# Reviewing an antibody interface on an ArsR-type helix-turn-helix protein

The surface covered by the binder spans helices, loops and a short strand of a bacterial HTH arsR-type domain-containing protein.

Target sequence, possibly a single domain: MRLLADPTRIKILWALLQCETSVACLAGVVGAAPAAVSQHLGKLRLAGLVESRRVGSYIYYTAESPRVRALLAEALNQSQFIQQVAGRQS

Starting antibody Fv: VH: EVQLVQSGAEVKKPGESLKISCKGSGYTSTMDVIGWVRQMPGKGLEWMGIIFLNLNVIRYSPSFQGQVTISADKSITTAYLQWSSLKASDTAMYYCARSEDNMIFDYWGQGTLVTVSS VL: DIVMTQTPLSSPVTLGQPASISCRSSQSLLYDDGNTDLSWLQQRPGQPPRLLIYDVSNRFSGVPDRFSGSGAGTDFTLKISRVEAEDVGVYYCMQSYDPLGTFGGGTKVEIK

Modelled complex:
């Protein structure tokens, strides 16, 4: 799946499966510039993997959970890959 | 309301280890972000790092990467800041601060004074 | 890294008179979602920092209306319309939209 070839998009999807959040928070989670995160979210939204909603001046994103879980199922067979993407460093 | 309660003041010698805590209460959000801030005596504020509690993701300031360990126990809403080997230059006030899903750090702990001296 | 530069470093003010604090960022804080993640904090002597203003101009809960924030892009201002004794302390601007935020150097407000 070309959408999952980019580790940053995998981190974004993993984070959004846990909770809805803003670009600001996602940028901190994945360690990337907000503009880069927005570009990834645009691609994921076009693919039907995330949705957005506006609350006041903020835009919040959610994962389309059944599709995102299905796409990550093969990556979960490689648990070391998911740990690497999730940034688990304890 | 929302409170962040930090562990008490510490007096240590160089080379000793230390773990200080920041316990939150009154949270109503699903995303909690805890940051640690250092204030050296007579100086300004500097971010050390942040932890996204819901995800257990940690980001360090470059100057603190490898110098401290940030961790958390979500079950008791507590974040930790830890040194394996303290230096005299670690003498400072350490604050924790909390944000929800918008990266606005709205509540601050009372601070933990760490004194490292021979 | 985004550098936040505050002026003045010290602002002695006559009680009841206005104070104005400037903060300049090394790059625009205006992001593509339309937000500007610029906050102002107050640290009274011997106390922890507290949030005064978020998103440039929004007063946090319990903050008196004599505090106001303004600005755009790279230039931001905190104003205190009439300084009171309890306003003595150090004021910091902070950006939090970069993956890890940064603080300005602080401005000390004191009564002369």
């Amino acid at each position: 799946m070309r959408l999952l070839a980019d580790p940053t998009r995998i981190k974004i999807l993993w984070a959004l499966l846990q909770c809805e959040t803003s670009v600001a928070c996602l940028a901190g989670v994945v360690g990337a510039a907000p503009a880069a995160v927005s570009q990834h979210l645009g691609k994921l939204r076009l693919a039907g993997l995330v949705e957005s909603r506006r609350v006041g001046s903020y835009i919040y994103y959610t994962a389309e959970s059944p599709r995102v879980r299905a796409l990550l199922a093969e990556a979960l067979n490689q648990s070391q890959f998911i740990q690497q993407v999730a940034g688990r460093q304890s | 309301e929302v409170q962040l309660v930090q562990s008490g003041a510490e007096v240590k010698k160089p080379g000793e280890s230390l773990k200080i805590s920041c316990k939150g209460s009154g949270y109503t959000s699903t995303m909690d972000v805890i940051g640690w801030v250092r204030q050296m005596p007579g100086k300004g504020l500097e971010w050390m790092g942040i932890i996204f509690l819901n995800l257990n993701v940690i980001r360090y300031s470059p100057s603190f990467q490898g110098q401290v360990t940030i961790s958390a126990d979500k079950s008791i809403t507590t974040a930790y800041l830890q040194w394996s080997s303290l230096k005299a230059s670690d003498t400072a006030m350490y604050y924790c601060a909390r944000s929800e899903d918008n990266m606005i750090f709205d509540y601050w702990g009372q601070g933990t004074l760490v004194t490292v001296s021979s | 890294d985004i550098v936040m530069t505050q002026t003045p470093l010290s602002s002695p003010v006559t009680l009841g008179q206005p104070a104005s604090i400037s903060c300049r960022s090394s790059q625009s804080l205006l992001y593509d979602d339309g937000n500007t993640d610029l906050s102002w904090l107050q640290q009274r002597p011997g106390q922890p920092p507290r949030l005064l203003i978020y998103d440039v101009s929004n007063r946090f809960s319990g903050v008196p209306d004599r505090f106001s924030g303004s600005g755009a892009g790279t230039d931001f201002t905190l104003k205190i319309s009439r300084v009171e004794a309890e306003d003595v302390g150090v004021y910091y601007c902070m950006q939090s939209y970069d993956p890890l935020g940064t603080f300005g150097g602080g401005t000390k407000v004191e009564i002369k």

Numbering runs sequentially along each chain, and residues without a heavy-chain or light-chain label belong to the target. All structures and outcomes here are computed, with none measured in an assay. Each round edits the incumbent, the best design so far.

## Round 1: heavy-chain valine 33 to tyrosine and methionine 103 to tryptophan; light-chain aspartate 55 to tyrosine

The starting design has no reliable placement, so its contacts are unknown. Predicted affinity is lower with these aromatics, and the pose remains too uncertain to explain why.

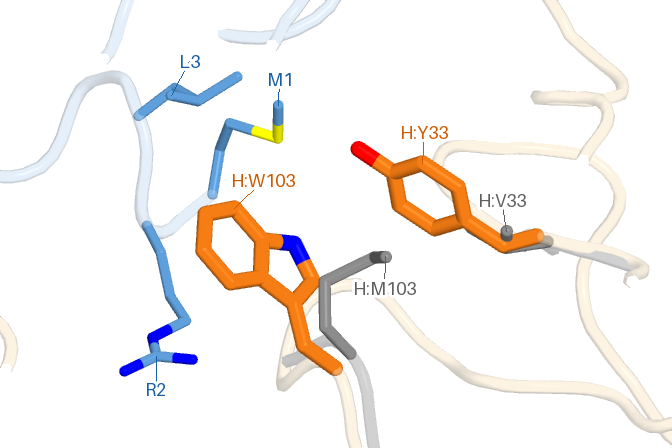
Heavy-chain Tyr33 and Trp103 edits near Met1, Arg2 and Leu3, with old side chains gray, new ones orange and target residues blue. Each close-up shows one of several predicted models, with close polar atoms joined by dashes; a bond that most other predictions lack is treated as absent in the text.

## Round 2: heavy-chain arginine 59 to leucine

This arginine likewise has no known partners. The edit is computed to be unfavorable, again without an interpretable pose.

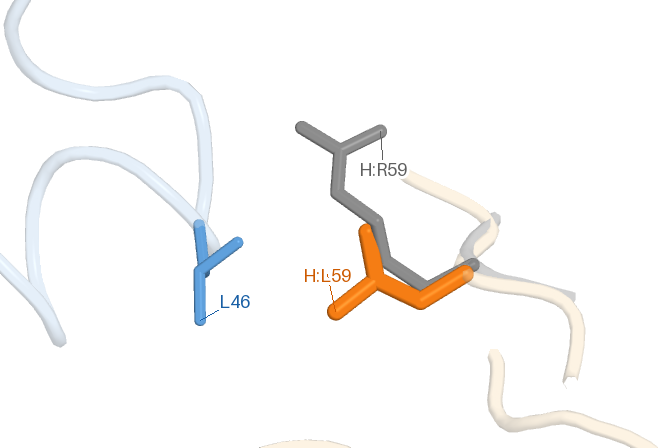
The heavy-chain Leu59 edit beside Leu46.

## Round 3: heavy-chain aspartate 101 to proline; light-chain aspartate 98 to asparagine

Neither aspartate has assignable contacts. Computed binding goes up, and both edits are kept. A defined pose emerges: the proline rests against Thr21, and its backbone hydrogen-bonds to Ser22. The asparagine finds no consistent partner. Loop stiffening or reduced negative charge may help, but neither edit is isolated.

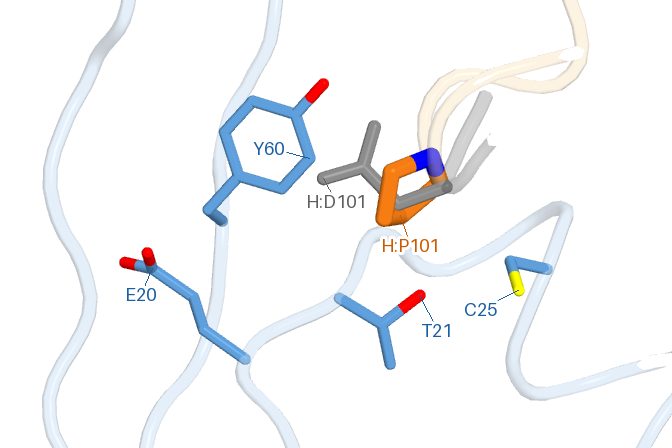
The heavy-chain Pro101 edit with Glu20, Thr21, Cys25 and Tyr60.

## Round 4: heavy-chain proline 101 to aspartate; light-chain aspartate 33 to glutamate

The proline engages Thr21 and Ser22, while light-chain Asp33 touches Ile59. The pair is predicted to be harmless but is not adopted. Glutamate keeps the Ile59 contact, and the restored aspartate hydrogen-bonds to Tyr60 and, through its backbone, to Thr21 and Ser22. Proline itself therefore seems dispensable.

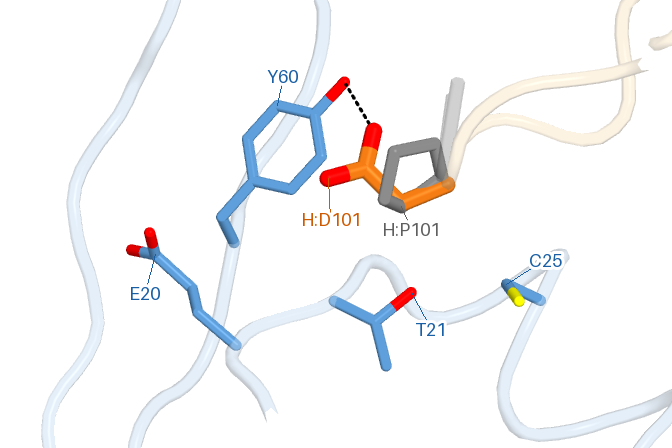
The heavy-chain Asp101 edit with Glu20, Thr21, Cys25 and Tyr60.

## Round 5: light-chain tyrosine 97 to leucine

The tyrosine lies against Pro34. Leucine is predicted to be harmful, and the pose becomes uncertain. Aromatic faces stack well on proline rings, which a branched side chain may fail to reproduce.

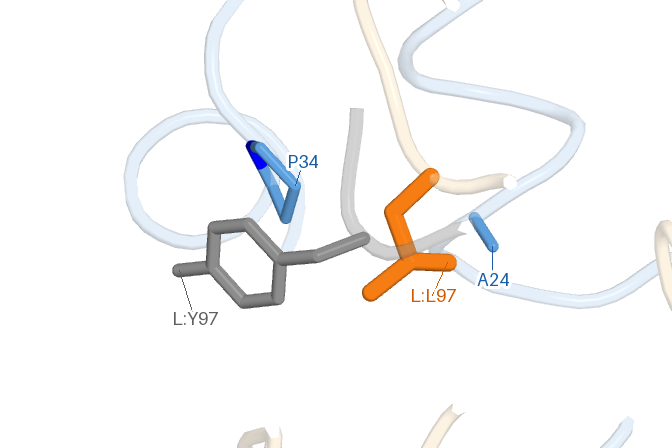
The light-chain Leu97 edit near Ala24 and Pro34.

## Round 6: heavy-chain glutamate 100 to glycine

The glutamate has no persistent target contact. Predicted affinity is higher with glycine, which joins the incumbent. It also lacks a partner, so any benefit is probably indirect, through loop flexibility or charge removal.

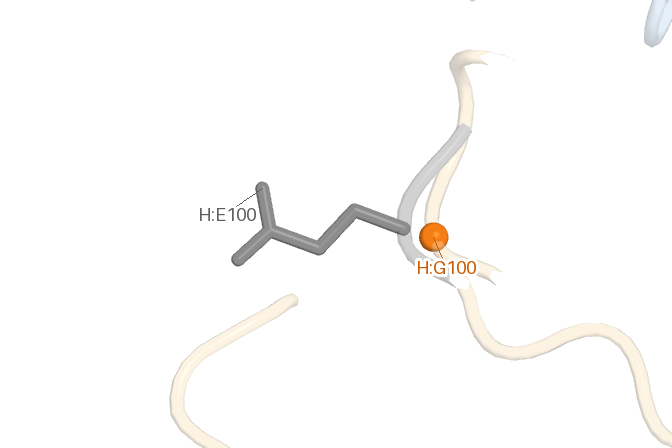
The heavy-chain Gly100 edit, with no target residue close enough to draw.

## Round 7: heavy-chain phenylalanine 52 to methionine and methionine 103 to phenylalanine

Heavy-chain Phe52 covers Cys25, Gly28 and Val29, and heavy-chain Met103 meets Ala24 and Cys25. Computed binding goes down sharply, leaving no dependable pose. The swap preserves overall hydrophobicity, suggesting that shape matters along this helix.

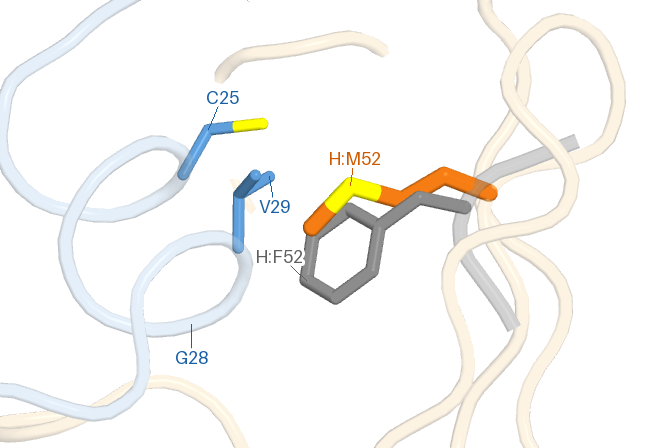
The heavy-chain Met52 edit with Cys25, Gly28 and Val29.

## Round 8: heavy-chain proline 101 to isoleucine and isoleucine 104 to tyrosine; light-chain aspartate 55 to proline

Heavy-chain Pro101 engages Thr21, Ser22 and Tyr60. The other two residues touch Tyr58, the aspartate also hydrogen-bonding to it. The combination is computed to be strongly unfavorable. Packing survives, but hydrogen bonds to Thr21 and Tyr58 disappear, as do those from light-chain Asp32 to Ser38 and light-chain Asn35 to the Ser57 backbone. These polar losses plausibly share the blame.

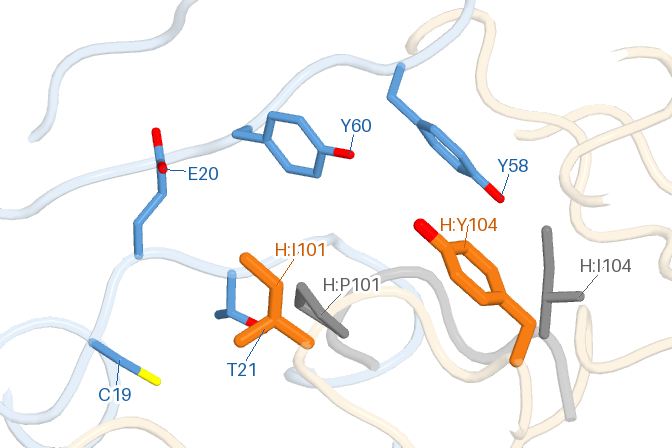
Heavy-chain Ile101 and Tyr104 edits with Glu20, Thr21, Tyr58 and Tyr60.

## Round 9: heavy-chain asparagine 102 to serine; light-chain asparagine 35 to glutamate

Both asparagines touch Tyr58, and the light-chain one hydrogen-bonds to the Ser57 backbone. Predicted affinity is much lower. Both replacements still reach Tyr58, but the Ser57 bond goes, along with light-chain Asp32's bond to Ser38. Glutamate lacks asparagine's amide donor, which may contribute.

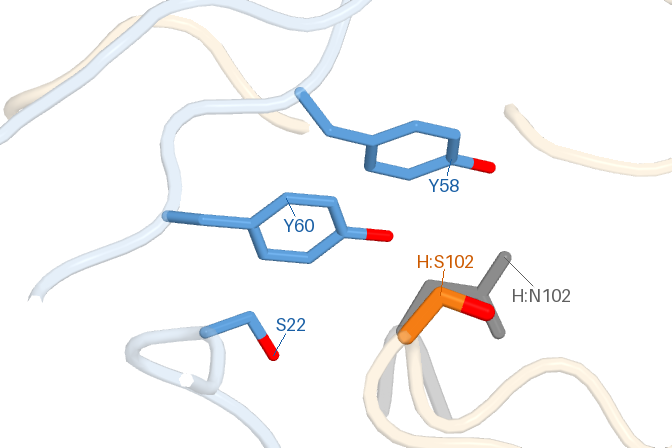
The heavy-chain Ser102 edit with Ser22, Tyr58 and Tyr60.

## Round 10: light-chain proline 99 to glycine

The proline sits against Gly31. Glycine is predicted to be helpful and is carried forward. It only grazes Ala24 and Gly28, so backbone freedom is a likelier explanation than added packing.

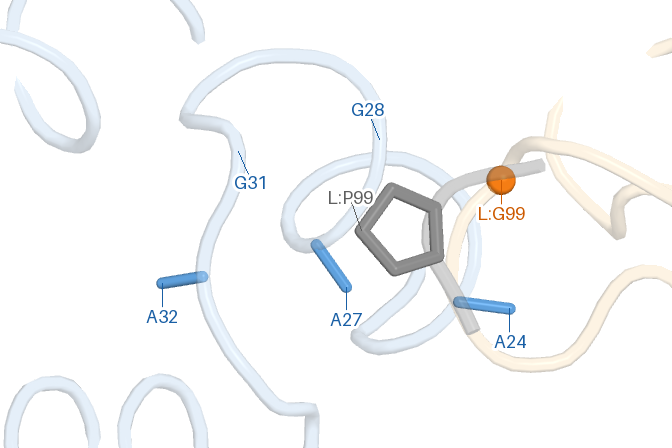
The light-chain Gly99 edit near Ala24, Gly28 and Gly31.

## Round 11: heavy-chain asparagine 54 to threonine

The asparagine just brushes Cys19. Computed binding is essentially unchanged, and the incumbent stands. Threonine meets Cys19 more fully, but heavy-chain Arg59 loses its hydrogen bond to the Val29 backbone, perhaps cancelling the gain.

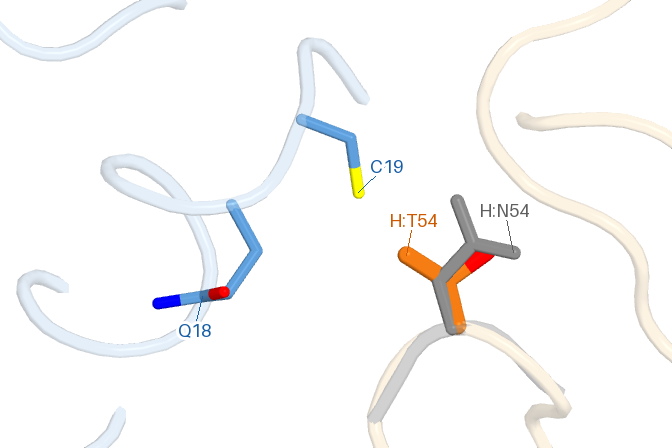
The heavy-chain Thr54 edit beside Gln18 and Cys19.

## Round 12: heavy-chain phenylalanine 105 to tyrosine

The phenylalanine makes no lasting target contact. The edit is predicted to be neutral and is not retained. Tyrosine's added hydroxyl apparently has nothing on the target to reach.

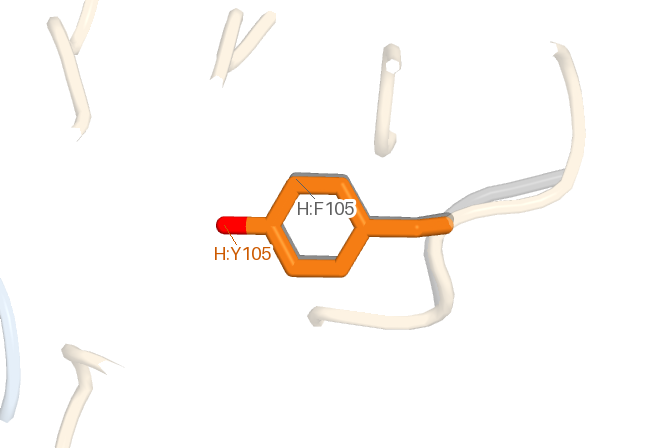
The heavy-chain Tyr105 edit, with no target residue close enough to draw.

## Round 13: heavy-chain phenylalanine 52 to threonine and leucine 55 to tryptophan

The phenylalanine covers Cys25, Gly28 and Val29, while the leucine nestles among Trp14, Ala15, Gln18 and Val29. Together the edits are predicted to be very harmful, and placement becomes unreliable. Threonine may leave a gap, tryptophan may crowd its site, or both.

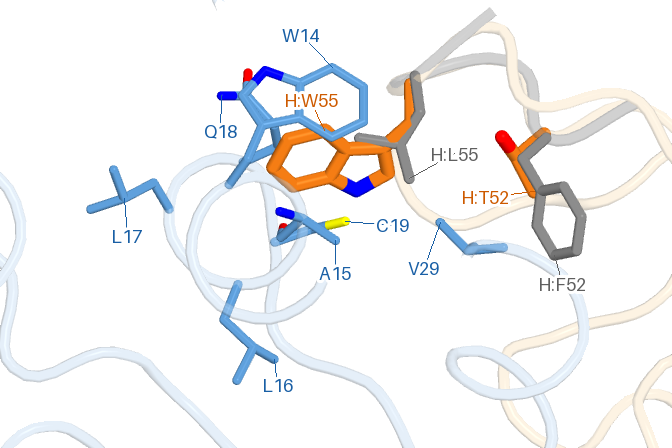
Heavy-chain Thr52 and Trp55 edits with Trp14, Ala15, Gln18 and Val29.

## Round 14: heavy-chain asparagine 54 to threonine; light-chain aspartate 37 to histidine and serine 96 to asparagine

Heavy-chain Asn54 skims Cys19, and neither light-chain residue has a regular partner. The trio is computed to be favorable and enters the incumbent. Threonine packs against Cys19 and histidine against Ala24, while the new asparagine stays unengaged. Light-chain Asn35 gives up Tyr58 packing and a hydrogen bond to Ser57. Threonine alone is neutral, so the light-chain edits probably contribute, perhaps through histidine's new contact.

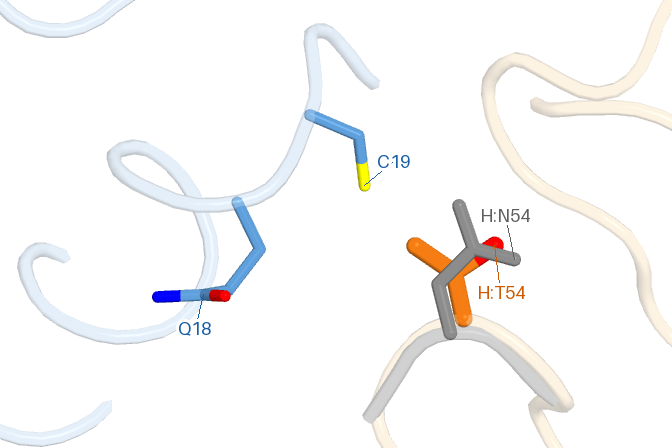
The heavy-chain Thr54 edit with Gln18 and Cys19.

## Round 15: heavy-chain phenylalanine 52 to valine; light-chain asparagine 98 to valine

The phenylalanine lies over Cys25, Gly28 and Val29, and the asparagine lightly touches Ala27, Gly28 and Ala32 through Pro34. Predicted affinity is far lower, with no trustworthy pose. Losing the broad ring is a plausible cause, though not an isolated one.

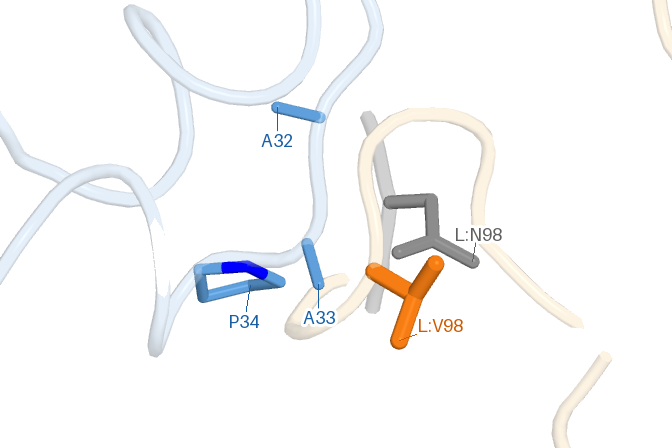
The light-chain Val98 edit near Ala32, Ala33 and Pro34.

## Round 16: heavy-chain phenylalanine 52 to leucine, proline 101 to arginine and methionine 103 to aspartate

The phenylalanine and methionine cover the helix around Cys25, and the proline engages Thr21, Ser22 and Tyr60. Computed binding goes down steeply, and no clear pose remains. Lost ring packing and new charges at a largely nonpolar surface could each be responsible.

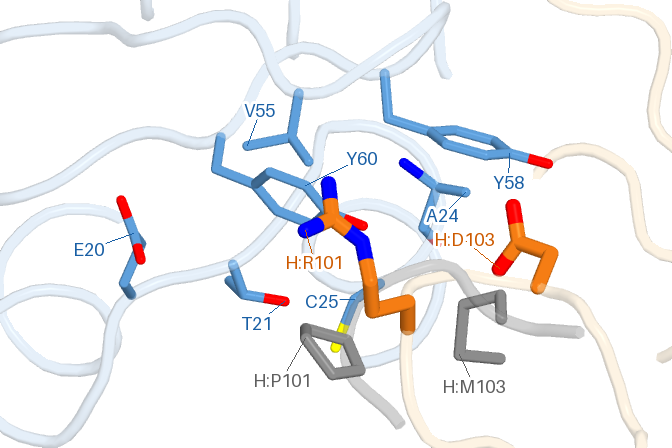
Heavy-chain Arg101 and Asp103 edits with Thr21, Ala24, Cys25 and Tyr60.

## Round 17: heavy-chain proline 101 to phenylalanine

The proline touches Thr21 and Tyr60, its backbone hydrogen-bonding to Thr21 and Ser22. Phenylalanine is computed to be unfavorable. Like isoleucine earlier, it adds Glu20 packing but loses the Thr21 hydrogen bond. Bulk may displace the backbone, whereas the smaller aspartate preserves that bond.

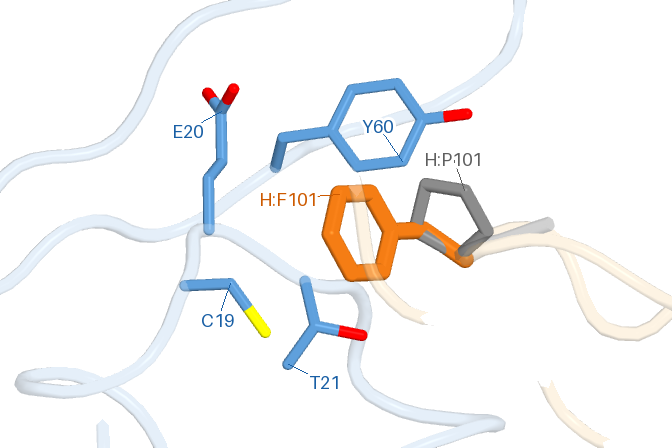
The heavy-chain Phe101 edit with Cys19, Glu20, Thr21 and Tyr60.

## Round 18: heavy-chain methionine 103 to isoleucine

The methionine rests on Ala24 and Cys25. With isoleucine, predicted affinity is much lower. The new residue has no stable target contact, and heavy-chain Pro101 loses Thr21, although heavy-chain Asn102 gains a hydrogen bond to Tyr60. Methionine's flexible, unbranched reach seems important.

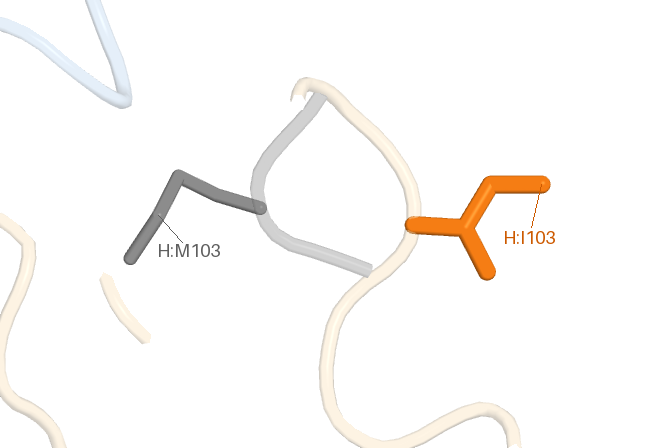
The heavy-chain Ile103 edit, with no target residue close enough to draw.

## The resulting design and what the target wants

The best design comes from round 14, with a confidently modelled interface and far higher predicted affinity than the start. It carries heavy-chain Thr54, Gly100 and Pro101, plus light-chain His37, Asn96, Asn98 and Gly99.

Final sequence: VH: EVQLVQSGAEVKKPGESLKISCKGSGYTSTMDVIGWVRQMPGKGLEWMGIIFLTLNVIRYSPSFQGQVTISADKSITTAYLQWSSLKASDTAMYYCARSGPNMIFDYWGQGTLVTVSS VL: DIVMTQTPLSSPVTLGQPASISCRSSQSLLYDDGNTHLSWLQQRPGQPPRLLIYDVSNRFSGVPDRFSGSGAGTDFTLKISRVEAEDVGVYYCMQNYNGLGTFGGGTKVEIK

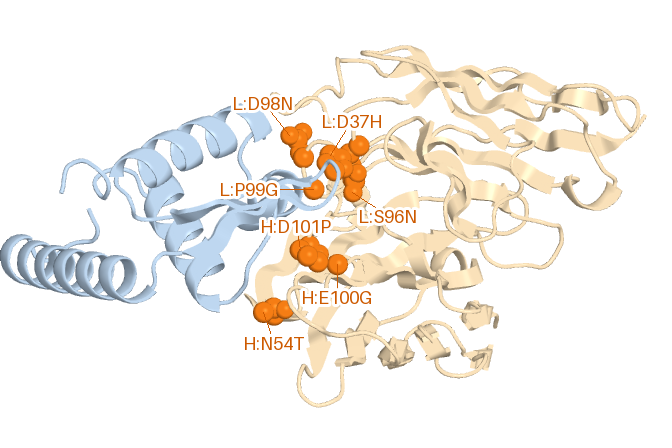
The final complex, with the target pale blue, the binder pale orange and changed side chains as orange spheres.

The predictions favor closely fitted hydrophobic side chains on the helices: heavy-chain Met103 on Ala24 and Cys25, heavy-chain Phe52 over Cys25, Gly28 and Val29, heavy-chain Leu55 beside Trp14, and light-chain Tyr97 on Pro34. Single edits support the methionine and tyrosine, while evidence for the other two comes from combinations.

Around this core, they favor a compact residue at heavy-chain 101 whose backbone bonds to Thr21 and Ser22, and polar partners such as light-chain Asp55 for Tyr58 and light-chain Asn35 for the Ser57 backbone. Glycine is preferred at heavy-chain 100 and light-chain 99, despite little direct contact.

They disfavor bulk at heavy-chain 101, branching at heavy-chain 103, removing the contacting aromatic rings, and combinations that sacrifice the surrounding backbone hydrogen bonds.